Engineer: The target is a bacterial protein-tyrosine phosphatase, or possibly one domain of it, and the binder is a 65-residue minibinder.

Target sequence: MRILMVCTANICRSPTAEAVMRHRLGRAGLQGRIELDSAGTRAGSTPMPADPRSIAHAARRGYDLAPLRSRPVTRLDFDRFDLIVPMDRSHVTQLAALVPAVPPAQVRLLMSFARISGLSEEVPDPYYGGAAGFEHVLDLVELACDGLLEYLYSPQGSR

Starting binder: MSFRERSYRKLLRRLRRLLADDLGIAARAHGRGRRASRGTRENIRSARAQIRKFGRQLAELIRAQ

Co-folded model of the target and the binder:
């Protein structure tokens, strides 16, 4: 199973989601069976490190973003990845513009896996906010990645 | 304990920690004869509302098991 985390620039939200999920898979003994990557719907072709604030906030929780580098989403990603996980609805729209005939089950919002009614359906962009925004992203991503791990253990059609 | 129950408990712990931090700020302001800022008061109201909402959802989840 191959999973791609997607946000706009691939420097704040999707690298955080990738690192948190990699940590969960490692603890579950699934790291060798589940492949992870992240990409941006509007990332440039030049690889960039994650935002220093995302790196710092994640590192305090034990997540290593330092080696991650940005890249654009491509049409080939839809062939390579079984599950594409956008952070918000703008990413869903941008992915649909790239490959219009995508199976509905292939593209799933990260927060859909949290299974908490009335919680945000999106991971908000922390870029223009303060420290609380980066902590909020981590809180949401952790809850959603716990749910994604549960989904990976369940039979197909888990709702 | 089910996965959903653990998720609700984790969210509620985080919300209660945020509330406690803001209540501490407000208490220190009161000790100096001042009101807490508008932002602090709004955060307290928001955290309380979310704790009530998700606390009710957790209670309902537990009863359904």
């Amino acid at each position: 199973m191959r999973i791609l985390m997607v946000c706009t620039a691939n420097i704040c939200r999707s690298p955080t989601a990738e690192a948190v999920m990699r940590h969960r898979l490692g603890r579950a003994g699934l790291q060798g069976r589940i492949e992870l990557d992240s990409a941006g719907t509007r990332a440039g072709s030049t690889p960039m490190p994650a935002d220093p604030r995302s790196i710092a906030h994640a590192a305090r929780r034990g997540y290593d973003l330092a080696p991650l580098r940005s890249r654009p989403v491509t049409r080939l990603d839809f062939d390579r990845f079984d599950l594409i996980v956008p952070m918000d609805r703008s990413h869903v729209t941008q992915l649909a513009a790239l490959v219009p005939a995508v199976p509905p089950a292939q593209v799933r919002l990260l927060m859909s896996f949290a299974r908490i009614s009335g919680l945000s359906e999106e991971v908000p962009d922390p870029y223009y906010g303060g420290a609380a925004g980066f902590e909020h992203v981590l809180d949401l991503v952790e809850l959603a990645c716990d749910g994604l791990l549960e989904y990976l253990y369940s039979p197909q059609g888990s709702r | 304990m089910s996965f959903r129950e653990r998720s609700y408990r984790k969210l509620l712990r985080r919300l209660r920690r945020l509330l406690a931090d803001d209540l501490g700020i407000a208490a220190r302001a009161h000790g100096r004869g001042r009101r807490a800022s508008r932002g602090t008061r709004e955060n307290i109201r928001s955290a309380r509302a979310q704790i009530r909402k998700f606390g009710r959802q957790l209670a309902e989840l537990i009863r359904a098991q």

Where do they meet?

Analyst: The site comprises the target loop from Arg115 to Leu119 and a helical surface bearing Asp139, Leu143, Asp146, Gly147 and Glu150. The binder's first helix touches both, while its second meets the loop. Every structure here, and every gain, loss or lack of change in binding, is computed rather than measured. Each candidate is compared with the parent, meaning the best design so far.

Engineer: What does Phe3Asn do in the binder's first helix?

Analyst: Computed binding goes down sharply. Phe3 rests against the target's Asp146, Gly147 and Glu150, whereas the asparagine candidate has no reliable placement. Glycine leaves room on a helix surface for a flat ring, and a small polar amide probably covers that space poorly.

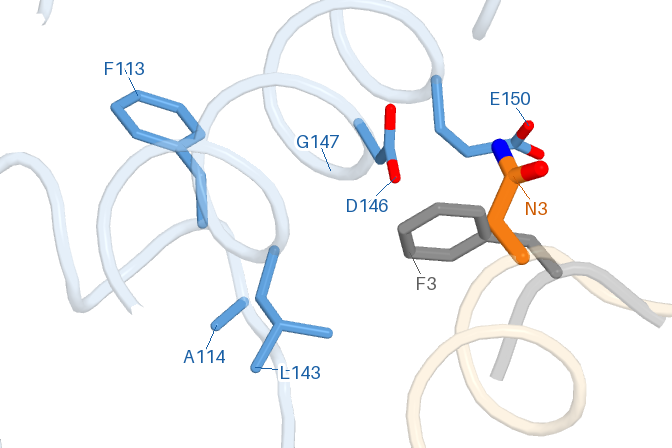
Phe3Asn on the parent's pose, with the old side chain gray, the new one orange and target residues, including Asp146, Gly147 and Glu150, blue. These views use one predicted model apiece and draw its polar contacts as dashes; a bond that most other predictions lack is treated as absent in the text.

Engineer: And Arg4Asp, next door?

Analyst: It is predicted to be very damaging. Arg4 lies against the target's Arg115, despite their like charges, and hydrogen-bonds to its backbone. Aspartate might seem a better partner, but yields no dependable pose. It may be too short to reproduce that packing.

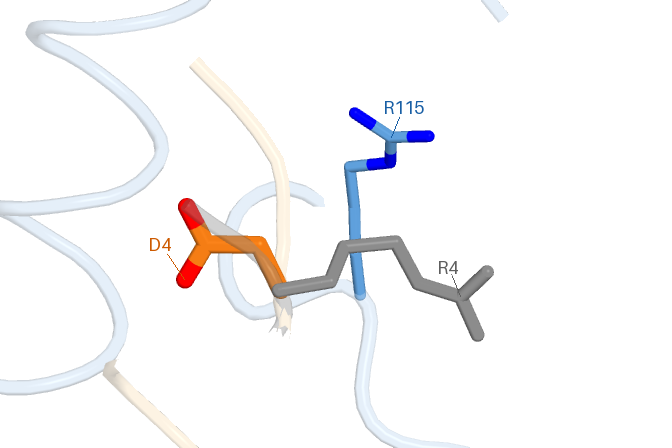
Arg4Asp on the parent's pose, beside target Arg115.

Engineer: How about a larger ring in that helix, with Tyr8Trp?

Analyst: This candidate is predicted to bind much more weakly. Tyr8 touches the target's Ile116 and hydrogen-bonds to the backbone of Ser117. With tryptophan the binding arrangement is uncertain, suggesting that the loop needs tyrosine's particular shape or its hydroxyl.

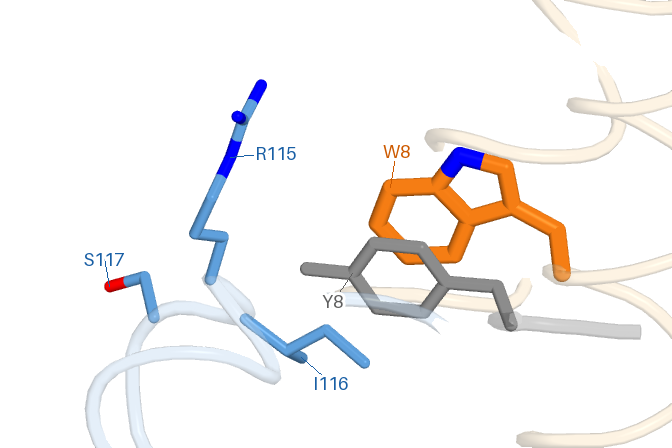
Tyr8Trp with target Arg115, Ile116 and Ser117.

Engineer: What happens with Lys10Ser, further along?

Analyst: The modelled interface deteriorates severely. Lys10 leans on the target's Leu143 and forms a salt bridge with Asp146, though it also sits near the positive Arg24. The serine candidate cannot be placed with confidence. Its small polar side chain may leave Leu143 uncovered.

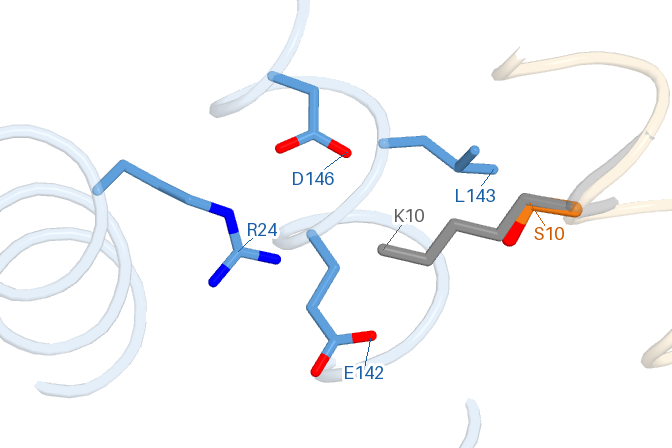
Lys10Ser on the parent's pose, with target Arg24, Leu143 and Asp146.

Engineer: And Lys10Arg, which keeps the charge?

Analyst: That is also expected to reduce affinity greatly. No trustworthy pose shows whether arginine retains lysine's contacts with target Leu143 and Asp146. Positive charge alone appears insufficient, and the broader guanidinium group may fit badly near the target's Arg24.

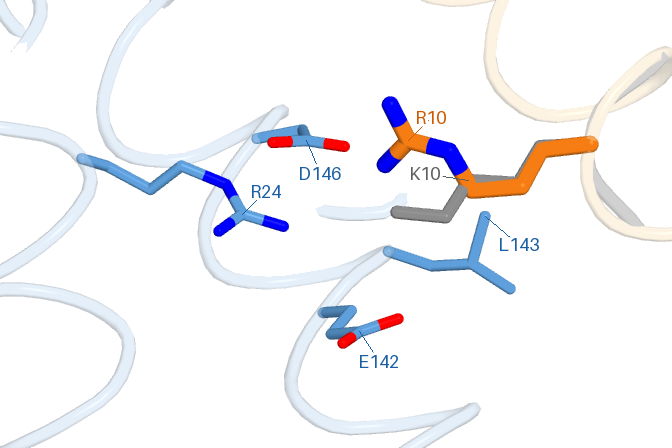
Lys10Arg on the parent's pose, near target Arg24, Leu143 and Asp146.

Engineer: What about the uncharged Lys10Met?

Analyst: Computed binding again falls steeply, and the pose is unresolved. Methionine could in principle cover target Leu143, but cannot pair with Asp146 as lysine does. This parent may depend on that salt bridge, although side-chain shape could also matter.

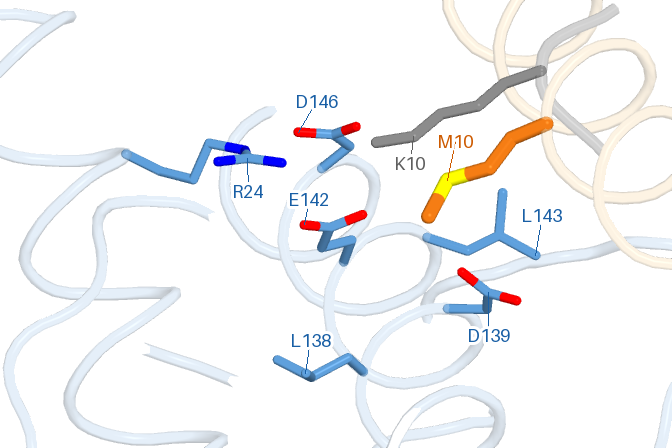
Lys10Met with target Arg24, Glu142, Leu143 and Asp146.

Engineer: On the binder's second helix, how does Phe54Tyr fare?

Analyst: It is predicted to be highly damaging. Phe54 nestles against Ile116, Gly118 and Leu119 in the target loop, and tyrosine gives no convincing pose. The added hydroxyl plausibly crowds the loop or becomes buried without a hydrogen-bond partner.

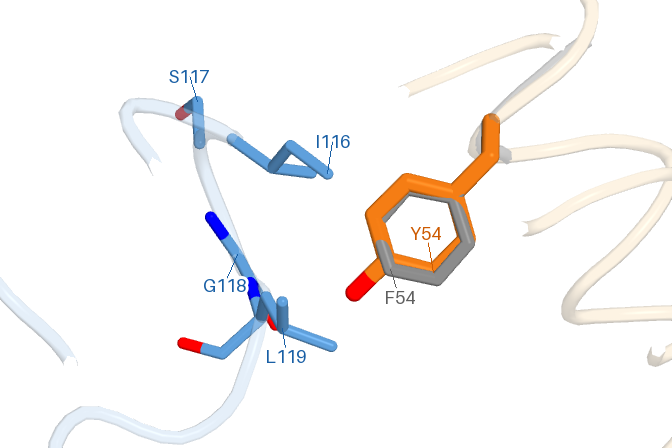
Phe54Tyr on the parent's pose, with target Ile116, Gly118 and Leu119.

Engineer: Back on the first helix, what does Tyr8Glu do?

Analyst: The candidate is predicted to bind far more weakly, with no settled placement. Glutamate lacks the ring that covers target Ile116 and normally cannot donate a hydrogen bond to the Ser117 backbone. Together with the tryptophan result, this suggests that tyrosine's combination of shape and hydroxyl matters.

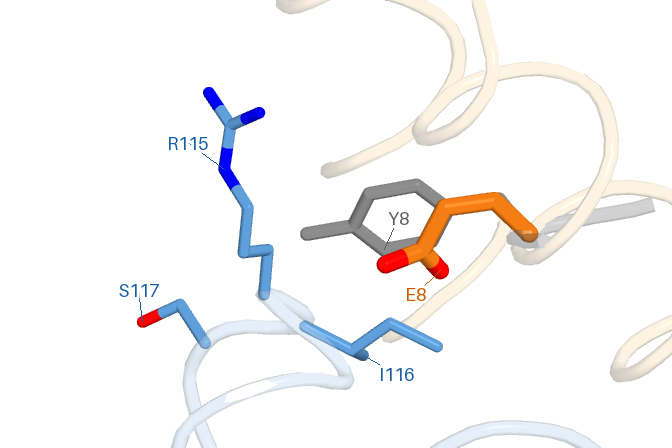
Tyr8Glu on the parent's pose, beside target Arg115, Ile116 and Ser117.

Engineer: And Ser7Gln, one position earlier?

Analyst: The modelled interface improves greatly. Serine only touches the target's Ile116. Glutamine keeps that contact and adds hydrogen bonds to the backbones of target Ala114 and Leu143, so its longer reach seems to anchor the binder to loop and helix at once. Elsewhere, binder Phe3 gains contact with target Arg115, while binder Gln57 stops packing against Ser117. This candidate becomes the parent.

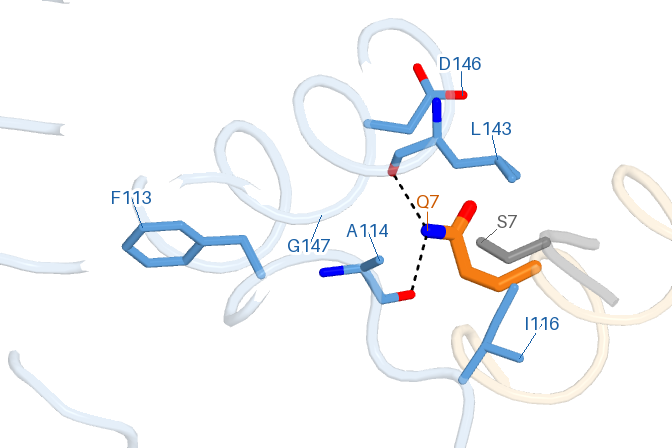
Ser7Gln with target Ala114, Ile116 and Leu143.

Engineer: With Gln7 in place, what comes of Arg14Val in the same helix?

Analyst: It is expected to enhance affinity. Arg14 forms salt bridges with the target's Glu135 and Asp139, but sits close to its Arg61. Valine simply rests against Asp139, and the binder's Arg17 takes up a salt bridge to that aspartate, itself now near Arg61. Binder Gln7 also gains packing against target Leu143, while binder Arg4 loses its hydrogen bond to Arg115. The benefit may lie in this wider rearrangement, but the contacts single out no cause. Val14 is carried forward.

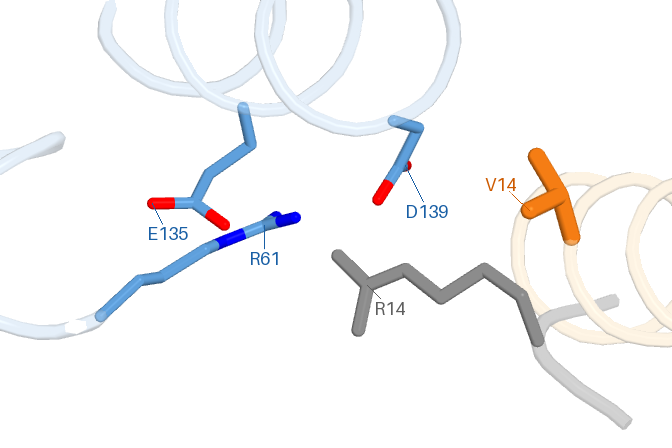
Arg14Val with target Arg61, Glu135 and Asp139.

Engineer: What about Leu11Thr, between those two positions?

Analyst: Computed binding drops a long way. In this parent, Leu11 sits among the target's Ile116, Leu119 and Leu143, a hydrophobic patch spanning loop and helix. Threonine, which gives no reliable pose, is probably too short and polar to fill it.

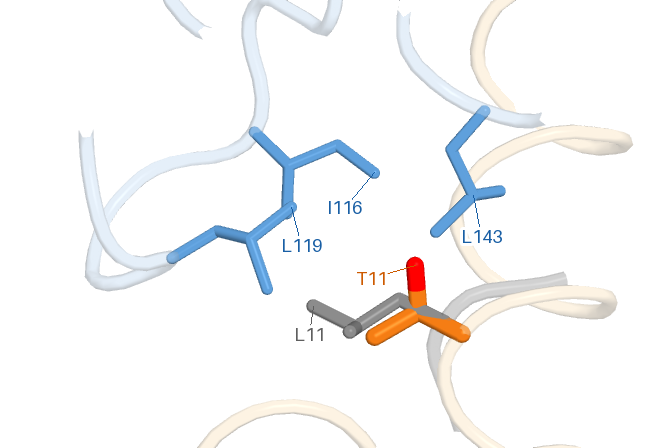
Leu11Thr with target Ile116, Leu119 and Leu143.

Engineer: And Gln57Met, on the second helix?

Analyst: This one is predicted to bind more weakly. Gln57 hydrogen-bonds to the backbone of target Ser117, whereas methionine only grazes that residue. Binder Lys53 also loses its packing against target Gly118. A polar amide appears to suit this stretch of backbone better than a nonpolar chain.

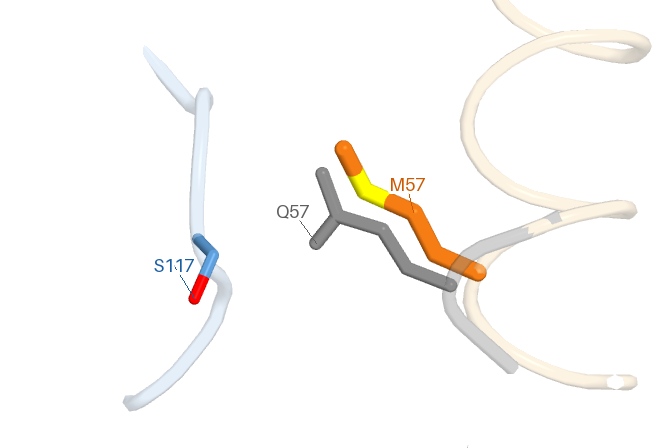
Gln57Met beside target Ser117.

Engineer: How does a swap of isomers, Leu11Ile, turn out?

Analyst: It is predicted to be severely damaging. Leucine's fit against target Ile116, Leu119 and Leu143 gives way to an uncertain pose, so hydrophobicity alone seems insufficient. Isoleucine and threonine both branch next to the backbone, which may put bulk where this patch cannot use it.

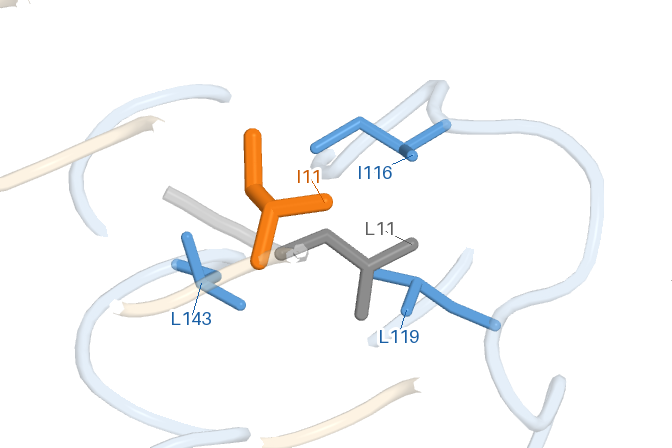
Leu11Ile with target Ile116, Leu119 and Leu143.

Engineer: What is the effect of Gln7Val?

Analyst: The modelled interface deteriorates drastically, leaving no credible placement. Gln7 touches target Ile116 and Leu143 and bonds to the backbones of Ala114 and Leu143. Valine's short nonpolar side chain cannot make those hydrogen bonds, which likely accounts for much of the loss.

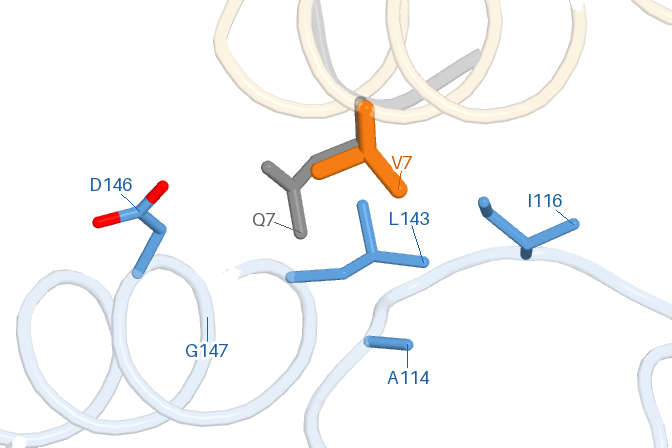
Gln7Val on the parent's pose, with target Ala114, Ile116 and Leu143.

Engineer: And Phe3Leu?

Analyst: Leucine is expected to reduce affinity substantially. Phe3 now spans the target's Arg115, Asp146, Gly147 and Glu150, and its replacement leaves the pose in doubt. Since both polar asparagine and nonpolar leucine fall short, the broad flat ring is probably what counts.

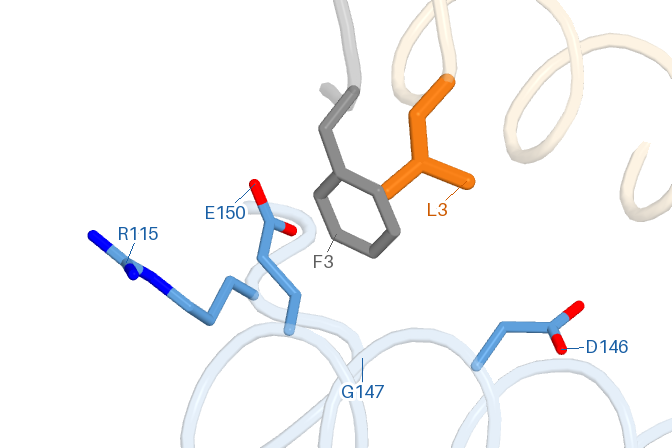
Phe3Leu with target Arg115, Asp146, Gly147 and Glu150.

Engineer: Further along the first helix, what does Leu18Trp do?

Analyst: Computed binding goes up. Leucine scarcely reaches the target's His136. Tryptophan lies against His136, Asp139 and Leu140 and hydrogen-bonds to Asp139. Its large indole ring, with an NH donor, seems well matched to this partly nonpolar, partly acidic surface. Trp18 joins Gln7 and Val14 in the parent.

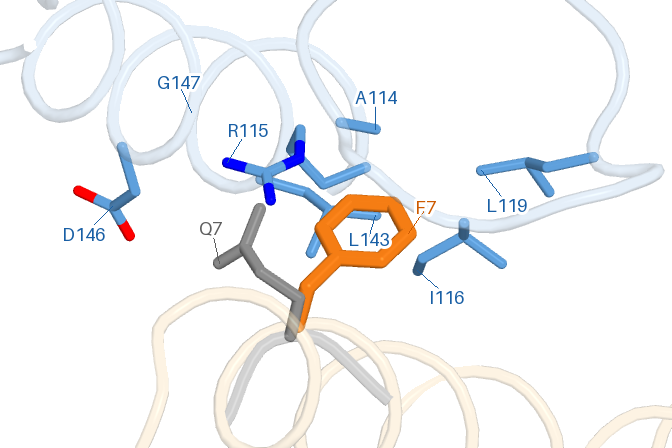
Gln7Phe on the parent's pose, with target Ala114, Ile116 and Leu143.

Engineer: That Gln7Phe mutation belongs just before Leu18Trp, on the parent that still has Leu18. How does it fare?

Analyst: It is predicted to bind much more weakly than that parent, with no dependable pose. Phenylalanine cannot replace glutamine's hydrogen bonds to the backbones of target Ala114 and Leu143, and may be too bulky for the space beside Ile116. Gln7 therefore stays, and Leu18Trp is added to that unchanged parent.

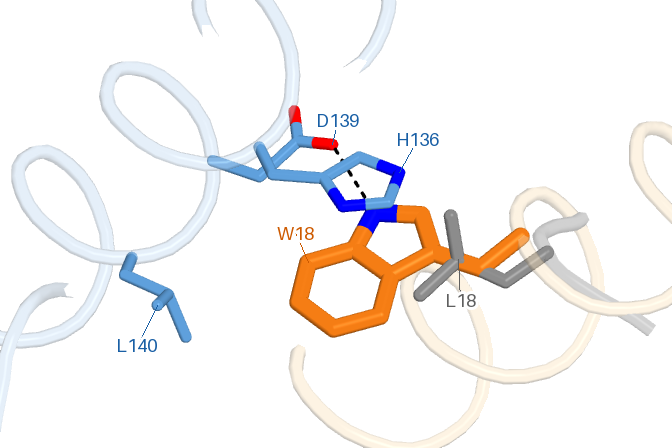
Leu18Trp with target His136, Asp139 and Leu140.

Engineer: On the parent carrying Trp18, what happens with Lys10Val?

Analyst: It is predicted to be tolerated, with binding about unchanged. Valine keeps the contact with target Leu143 and gives up the salt bridge to Asp146, so that bridge appears dispensable here. The earlier mutations at this position have a different parent, so valine's own merits cannot be separated from the support of the improved interface. The parent retains Lys10.

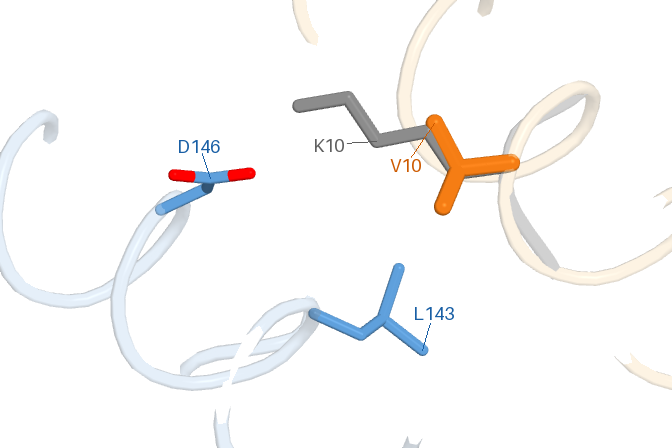
Lys10Val with target Leu143 and Asp146.

Engineer: And Lys10Tyr?

Analyst: Computed binding goes down heavily. Tyrosine still touches target Leu143 and trades the Asp146 salt bridge for a hydrogen bond to Glu142. Valine loses the same bridge harmlessly, so these contacts do not explain the drop, though the ring's bulk may contribute.

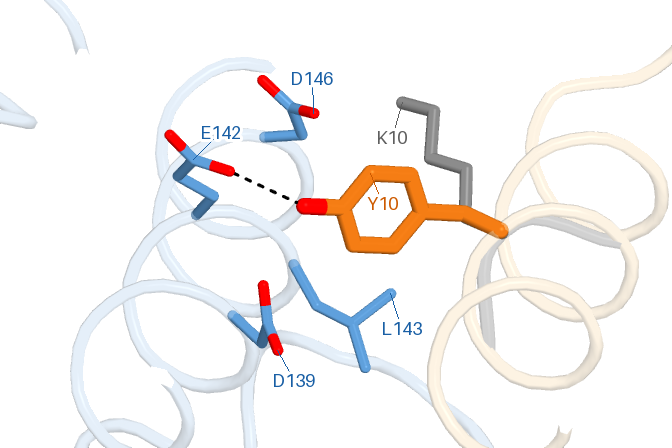
Lys10Tyr with target Glu142, Leu143 and Asp146.

Engineer: Which design comes out best overall?

Analyst: Ser7Gln/Arg14Val/Leu18Trp, which has a confidently modelled interface and is predicted to bind far more tightly than the starting binder.

Final sequence: MSFRERQYRKLLRVLRRWLADDLGIAARAHGRGRRASRGTRENIRSARAQIRKFGRQLAELIRAQ

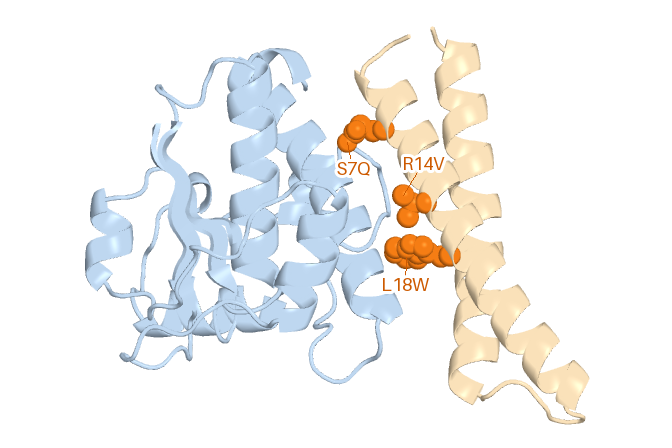
The whole final complex, with the target pale blue, the binder pale orange and the Ser7Gln/Arg14Val/Leu18Trp side chains as orange spheres.

Engineer: What does this target want from a binder?

Analyst: The predictions favor closely fitted nonpolar side chains: binder Leu11 against target Ile116, Leu119 and Leu143, binder Phe54 on the loop, and binder Phe3 over target Gly147. They also favor hydrogen bonds to the target's backbone, from Gln7 to Ala114 and Leu143, and from Tyr8 and Gln57 to Ser117. Near target Asp139, they prefer tryptophan at binder position 18 and valine over arginine at 14, with Arg17 supplying the salt bridge. Position 10 accepts lysine or, in the best design, valine against target Leu143.

They disfavor removing the ring at position 3, placing aspartate at 4, using nonpolar side chains at 7 or 57, branching near the backbone at 11, and putting tyrosine at 10. Even close relatives such as Tyr8Trp, Lys10Arg and Phe54Tyr carry large predicted costs, so exact shape appears to matter as much as chemical class.